Client: The target is a HAD family hydrolase from Vibrionaceae, and the site mixes exposed hydrocarbon with charges of both signs. How can a 93-residue minibinder cover the greasy parts while satisfying the polar ones?

Target sequence: MKHHVMLDIDGTLLQSYAMDEQCFVDAVRETTGLEISTDWGSYPFVTDRGILKTFIEQQGLKYSLAELESLVKPIFIRNVQKSVKTSPTQEVYGAKKFVSYLLDSDEYVVSIATGGWGETAKIKLESAGFETEKLAIMSSNDHYSRIKIMELAKSAINQIDNYPVTYFGDAEWDLEACKELAVNVVIVGGRVNHYQRIQDFNCLDTALSFVK

Starting binder: GLSPEEREKAKLRGFLELKLKVMIEDYFDNIRDRIKNYQKRAKDARENIKDGGEQRRKIEEAFSDKVPGIIFINIVFLKAATEIINALKAVSQ

A model of the two together, with the target as the first chain:
């Protein structure tokens, strides 16, 4: 019986929150001339598209979500590209070794479910040395809801076999999504207190001990 | 059971069907939100002017998007849906 490991990116595999947030805020400011709130936990959908969806509603903007996304995303991509050239993305300790182990094992299947857009997710992962061509990545490109992104990330690799899913995330919205989906969750880092928590991926056996 | 090839095709078909379903739901959500926005802008325009000529002009301005939002939503949806439908046809061959 195999296990499905589903992984978030920012704060889980990569130490990327500050850079990603600044690049995003700058892209929204350049597009709209307005400041967007970075209190991400206050948003109904904490994904790149979901944040823009709420921003349109709160500011009474004339954009559709699709239109604003088409204007912001290229600027955000450019900003992330520039940032990683100067300061490459850093993995959470042991993350590459963990993912490589899972991909090479007959006991696991792996997919990525991120709230970020796929384009910047790939840039950030590759800057840290991940090989993204081997990863099924579902992202904000696919939907504004983390729950829908996670359903797609399960379906991409685990549709027929229905292996037990364990999601690795780092934030309150990850816990909330997993509770709604009845998915086993492991919290990485110290942002959120949880009884299944690891500091990083330094010890492979510790991380795998929570996969069920 | 299914052969390895049949299993892989079934996985891909199932994923593409779910992706199409999610995209269709997202499309209708976007259309609904756009209609609500138009209704709000038309209401605001009517409530903020005192004569019919100015009211019509203000309503026309409220719907004067730089890129017509509903048309843009339809183009994006049709392109993505067509790609998924073609992939589903290929898997079913």
């Amino acid at each position: 019986m195999k296990h499905h490991v589903m992984l978030d990116i920012d704060g889980t595999l990569l130490q990327s929150y500050a850079m990603d947030e600044q690049c995003f805020v700058d892209a929204v400011r350049e597009t709209t001339g307005l400041e967007i709130s970075t209190d991400w936990g206050s948003y109904p959908f904490v994904t790149d598209r979901g944040i823009l969806k709420t921003f349109i509603e709160q500011q009474g903007l004339k954009y559709s979500l699709a239109e604003l996304e088409s204007l912001v995303k290229p600027i955000f991509i450019r900003n992330v590209q520039k940032s990683v050239k100067t300061s490459p993305t850093q993995e959470v300790y042991g993350a590459k070794k963990f993912v490589s182990y899972l991909l090479d094992s007959d006991e696991y299947v792996v997919s990525i479910a991120t709230g970020g857009w796929g384009e910047t997710a790939k840039i950030k992962l590759e800057s840290a040395g991940f090989e993204t061509e081997k990863l099924a990545i579902m992202s904000s490109n696919d939907h504004y809801s983390r729950i829908k992104i996670m359903e797609l990330a399960k379906s991409a690799i685990n549709q027929i076999d229905n292996y037990p899913v364990t999601y690795f995330g780092d934030a309150e919205w990850d816990l909330e999504a997993c509770k709604e989906l009845a998915v086993n969750v492991v919290i990485v880092g110290g942002r959120v207190n949880h009884y299944q928590r690891i500091q990083d991926f330094n010890c492979l056996d510790t991380a795998l001990s929570f996969v069920k | 059971g299914l052969s390895p090839e049949e299993r892989e095709k079934a996985k891909l078909r199932g994923f593409l069907e779910l992706k199409l379903k999610v995209m269709i739901e997202d499309y209708f959500d976007n259309i609904r939100d756009r209609i609500k926005n138009y209704q709000k802008r038309a209401k605001d325009a009517r409530e903020n002017i005192k004569d019919g000529g100015e009211q019509r002009r203000k309503i026309e301005e409220a719907f004067s998007d730089k890129v017509p939002g509903i048309i843009f939503i339809n183009i994006v949806f049709l392109k993505a849906a067509t790609e998924i439908i073609n992939a589903l046809k290929a898997v079913s061959q």

Consultant: Its first two helices face that surface. All structures and binding effects here are computed, not measured. Each step is compared with the parent, the best design so far.

Client: What does L18F+D26N do? In helix 1, L18 rests on target L152, and D26 forms a salt bridge with target R49.

Consultant: Computed binding goes down, and no reliable pose emerges. Losing the charge pair is a plausible cause, but this step cannot separate the mutations.

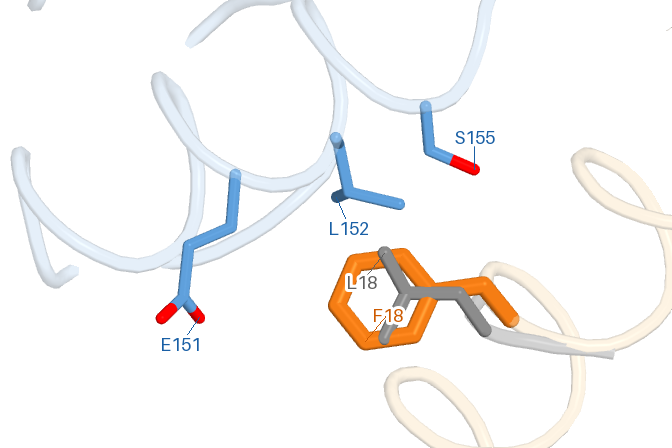
L18F near target E151, L152 and S155, with the old side chain gray, the new one orange and target residues blue. These views use one predicted model apiece and draw its polar contacts as dashes; the discussion ignores those that don't recur across predictions.

Client: And A10L+F72V? A10 touches target I160, while F72, in helix 2, lies across target A66, E67 and S70.

Consultant: Computed binding holds steady, so the parent stays. Leucine keeps the I160 contact, while valine only grazes E67. The ring may be dispensable, unless opposing effects cancel.

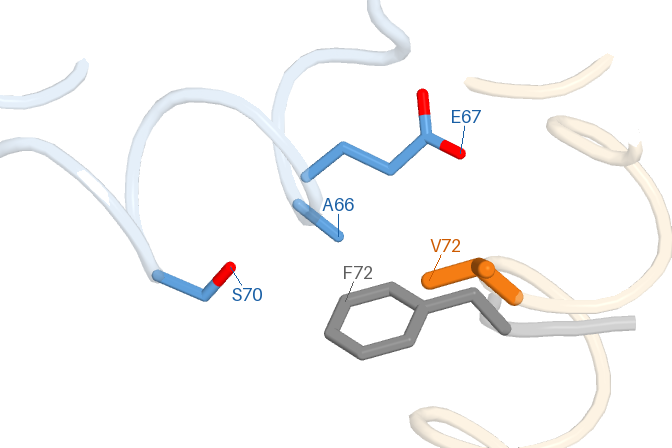
F72V beside target A66, E67 and S70.

Client: F15 nestles among target M138, L152, S155 and A156. What about F15Y?

Consultant: There is no real change in computed binding, and F15 stays. Tyrosine meets the same residues, suggesting room for its hydroxyl. Elsewhere, binder R34 picks up target S64.

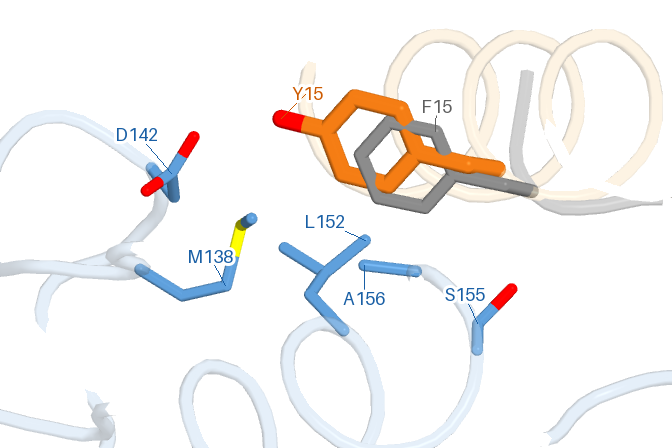
F15Y among target M138, D142, L152, S155 and A156.

Client: What about A10P, at the alanine against target I160?

Consultant: Computed binding goes down sharply, with no dependable pose. Proline lacks the backbone hydrogen a helix needs, so it probably distorts helix 1.

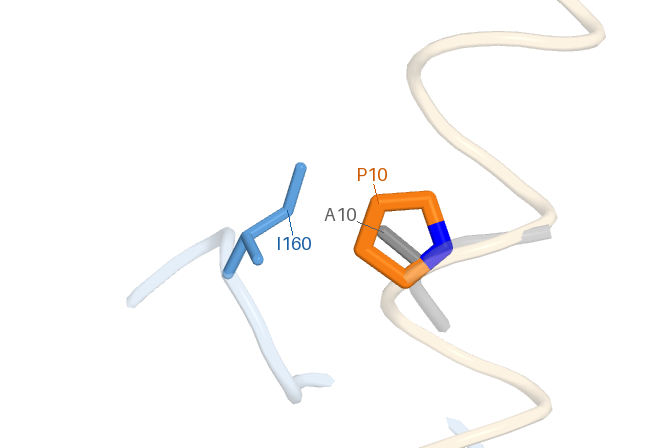
A10P beside target I160.

Client: And D29V+G69L? D29 hydrogen-bonds to target Y144, and G69 has no consistent partner.

Consultant: Computed binding goes far down, and the binder's placement becomes uncertain. Valine cannot make that hydrogen bond, and leucine may crowd the interface. Either could be responsible.

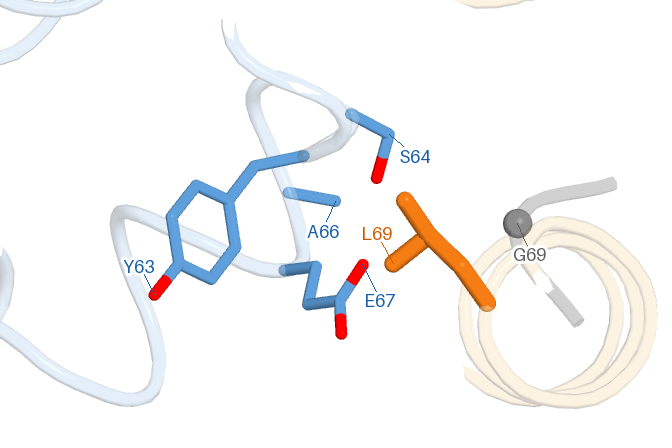
G69L overlaid on the parent's pose, near target Y63, S64, A66 and E67.

Client: How about A10E+R41Y? A10 meets target I160, and R41 lies against the like-charged target K62.

Consultant: Computed binding is about level, so neither is kept. Glutamate still touches I160, tyrosine finds no lasting contact, and binder D65 pairs with K62. The tidier charges bring no evident net benefit.

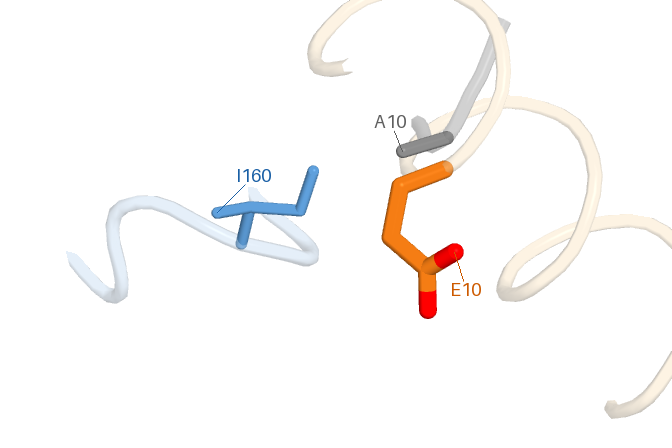
A10E beside target I160.

Client: What of N37M+P68R? N37 brushes target L61, and P68 has no regular contact.

Consultant: Computed binding goes up, and this becomes the parent. Methionine grazes target I56 and G60, arginine has no steady partner, and binder F72 loses target S70. These contacts do not explain the gain, though removing proline may stabilize helix 2.

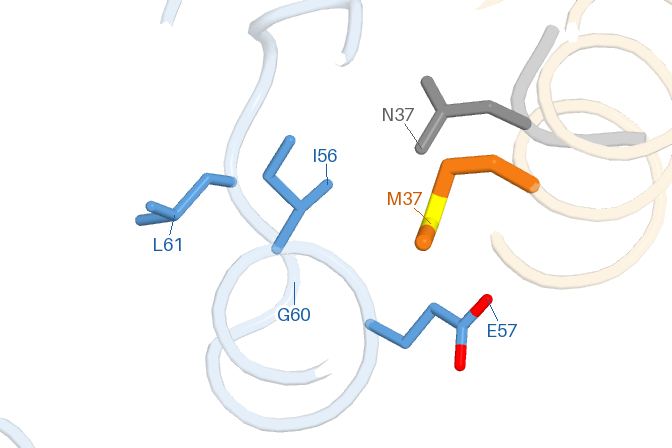
N37M near target I56, E57, G60 and L61.

Client: And M37Q+I73V? M37 lightly touches target I56 and G60, as I73 does target S64.

Consultant: Computed binding hardly moves, and the parent stands. Glutamine hydrogen-bonds to the backbone of target L61, and valine skims target S64 and A66. The new bond may only repay the cost of shedding water.

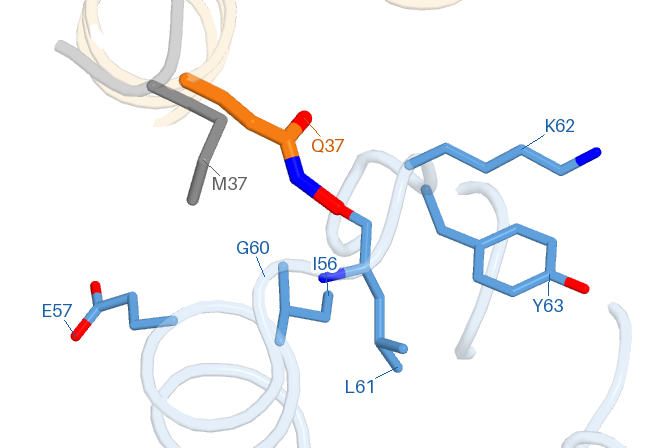
M37Q near target I56, E57 and G60 through Y63.

Client: N30 just reaches target R49 and L65. What does N30Q do?

Consultant: It sends computed binding up a long way and joins the parent. Glutamine hydrogen-bonds to the backbone of target A66, probably because its extra methylene brings the amide within reach. Binder D29 also settles against target Y144, binder R68 bonds to the backbone of target K62, and binder F72 regains target S70.

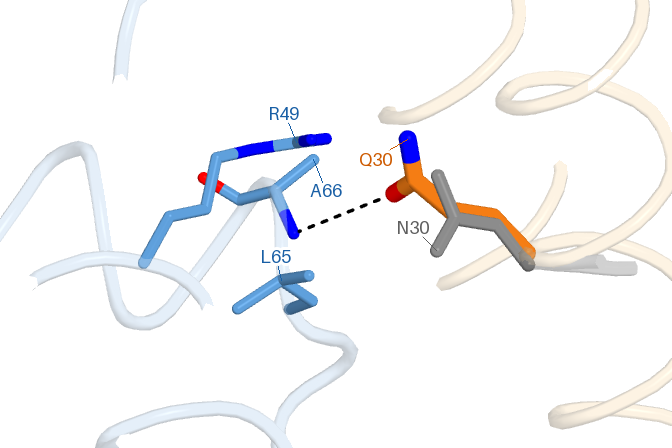
N30Q near target R49, L65 and A66.

Client: How about A10L+A80K? A10 sits on target I160, while A80 has no stable contact.

Consultant: Computed binding goes up, and both are carried forward. Leucine rests on I160, and lysine brushes target N141. Fuller hydrophobic coverage or the added charge might help, but neither mutation is isolated here.

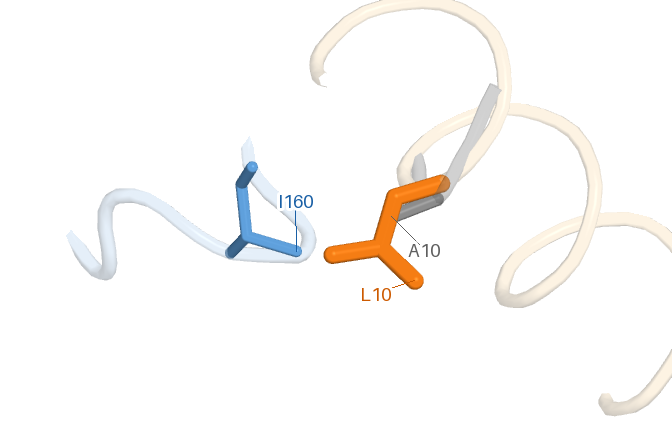
A10L beside target I160.

Client: And E25K+F72T? E25 pairs with target K148, and F72 covers target A66, E67 and S70.

Consultant: Down goes computed binding, steeply, leaving no trustworthy pose. Putting lysine opposite lysine is the likelier cause, although polar threonine in place of the ring may contribute.

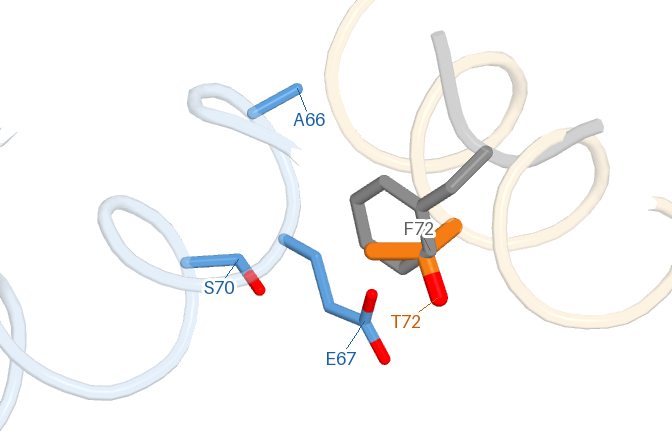
F72T beside target A66, E67 and S70.

Client: What about K21Q+F72V? K21 has no persistent partner, and F72 covers that same patch.

Consultant: Computed binding is essentially unchanged, so neither is adopted. Glutamine stays unengaged, and valine retains target A66 and E67. Binder R68 leans on E67, while binder M37 leaves target G60. A smaller hydrophobic group seems adequate at 72.

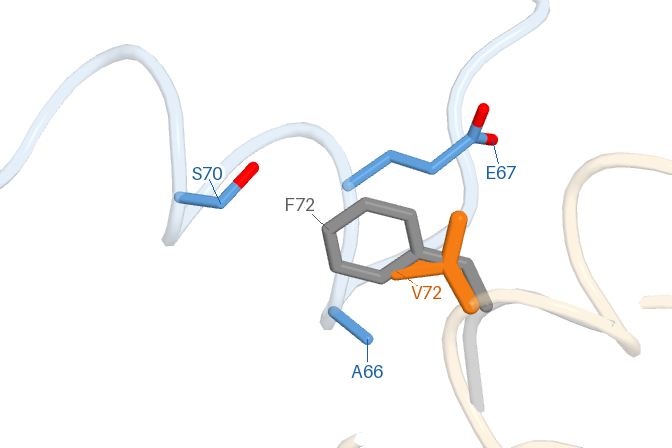
F72V near target A66, E67 and S70.

Client: K19 forms a salt bridge with target D142 and lies along target L152. What happens with K19V?

Consultant: Computed binding goes down heavily. Valine still touches L152, but the bridge is gone, and binder V22 loses target K148. Hydrocarbon alone apparently cannot replace lysine's reach and charged tip.

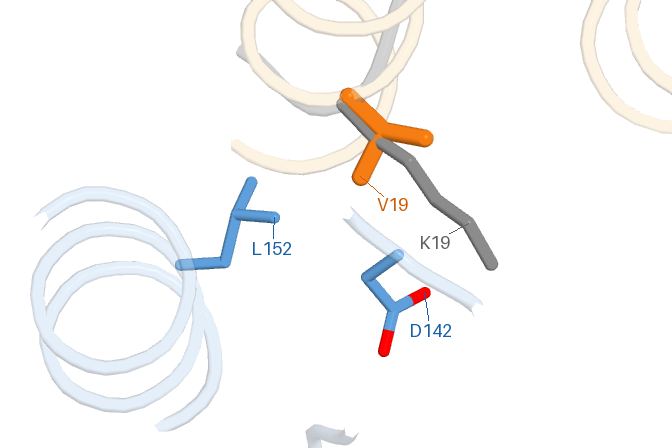
K19V near target D142 and L152.

Client: And V22S? V22 tucks against target H143, K148 and L152.

Consultant: That takes computed binding far down. Serine only skims H143 and L152. Being smaller and polar, it probably leaves this patch poorly covered.

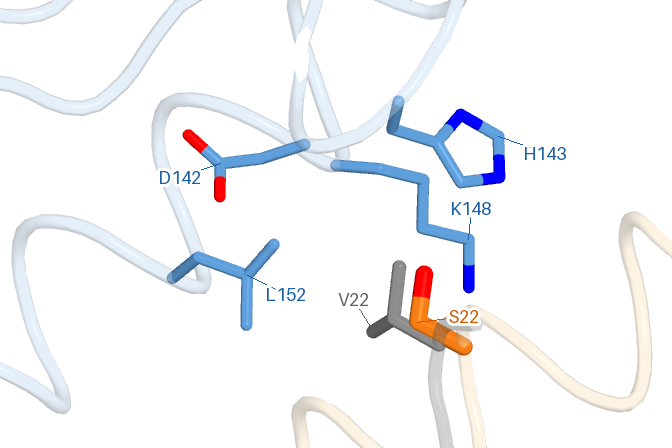
V22S among target D142, H143, K148 and L152.

Client: What about L18F+F72V? L18 contacts target L152, and F72 spans target A66, E67 and S70.

Consultant: Computed binding stays about the same, and the parent is retained. F18 spreads over target E151, L152 and S155, while V72 keeps A66 and E67. Binder R68 leans on E67, and binder K80 bonds to the backbone of target N141. However, binder V22 loses target K148, M37 loses target G60, and Q30 loses its backbone bond, so gains may offset losses. Tolerance of F18 here points toward D26N as the first step's problem, though the parents differ.

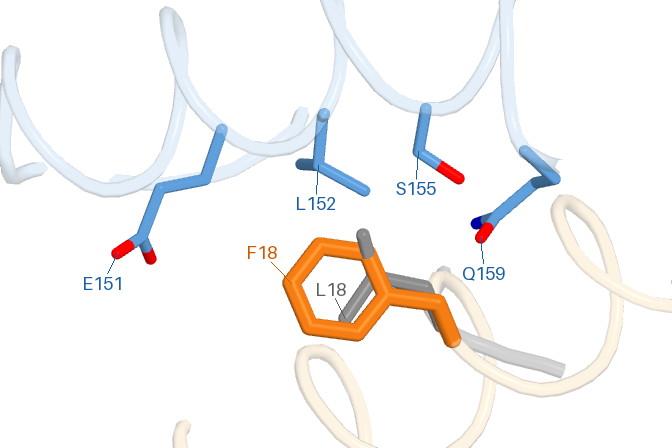
L18F near target E151, L152, S155 and Q159.

Client: Which design comes out best?

Consultant: The one carrying A10L+N30Q+N37M+P68R+A80K. Its computed binding is far above the start's, and its interface is confidently predicted.

Final binder: GLSPEEREKLKLRGFLELKLKVMIEDYFDQIRDRIKMYQKRAKDARENIKDGGEQRRKIEEAFSDKVRGIIFINIVFLKKATEIINALKAVSQ

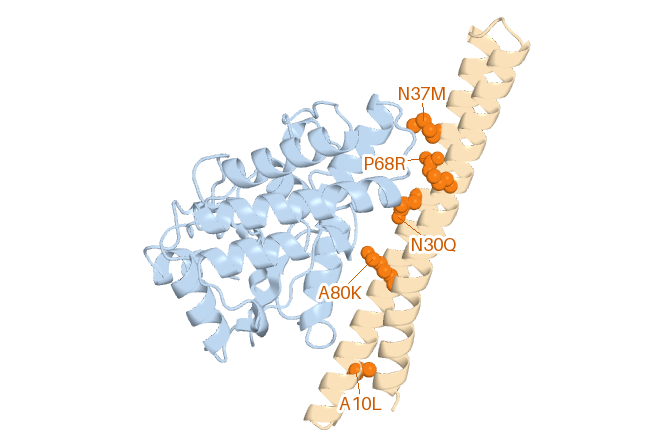
The final complex, with the target pale blue, the binder pale orange and side chains changed from the start as orange spheres.

Client: So what does this target want from a binder?

Consultant: The predictions favor an unbroken helix 1 that sets hydrophobic side chains at 15, 18 and 22 around target L152. Valine suits 22, while 15 accepts tyrosine and 18 can accommodate phenylalanine in at least one setting. Matching charges border that patch: binder K19 with target D142 has the clearest support, while the evidence for E25 with target K148 and D26 with target R49 comes only from paired mutations. Glutamine at 30, reaching the backbone of target A66, is the clearest single gain.

The predictions also favor binder M37 with R68, and L10 with K80, as pairs, while 72 seems content with phenylalanine or valine. They argue against proline at 10, a small polar residue at 22, removing or reversing those bordering charges, and combining the loss of binder D29 with bulk at 69.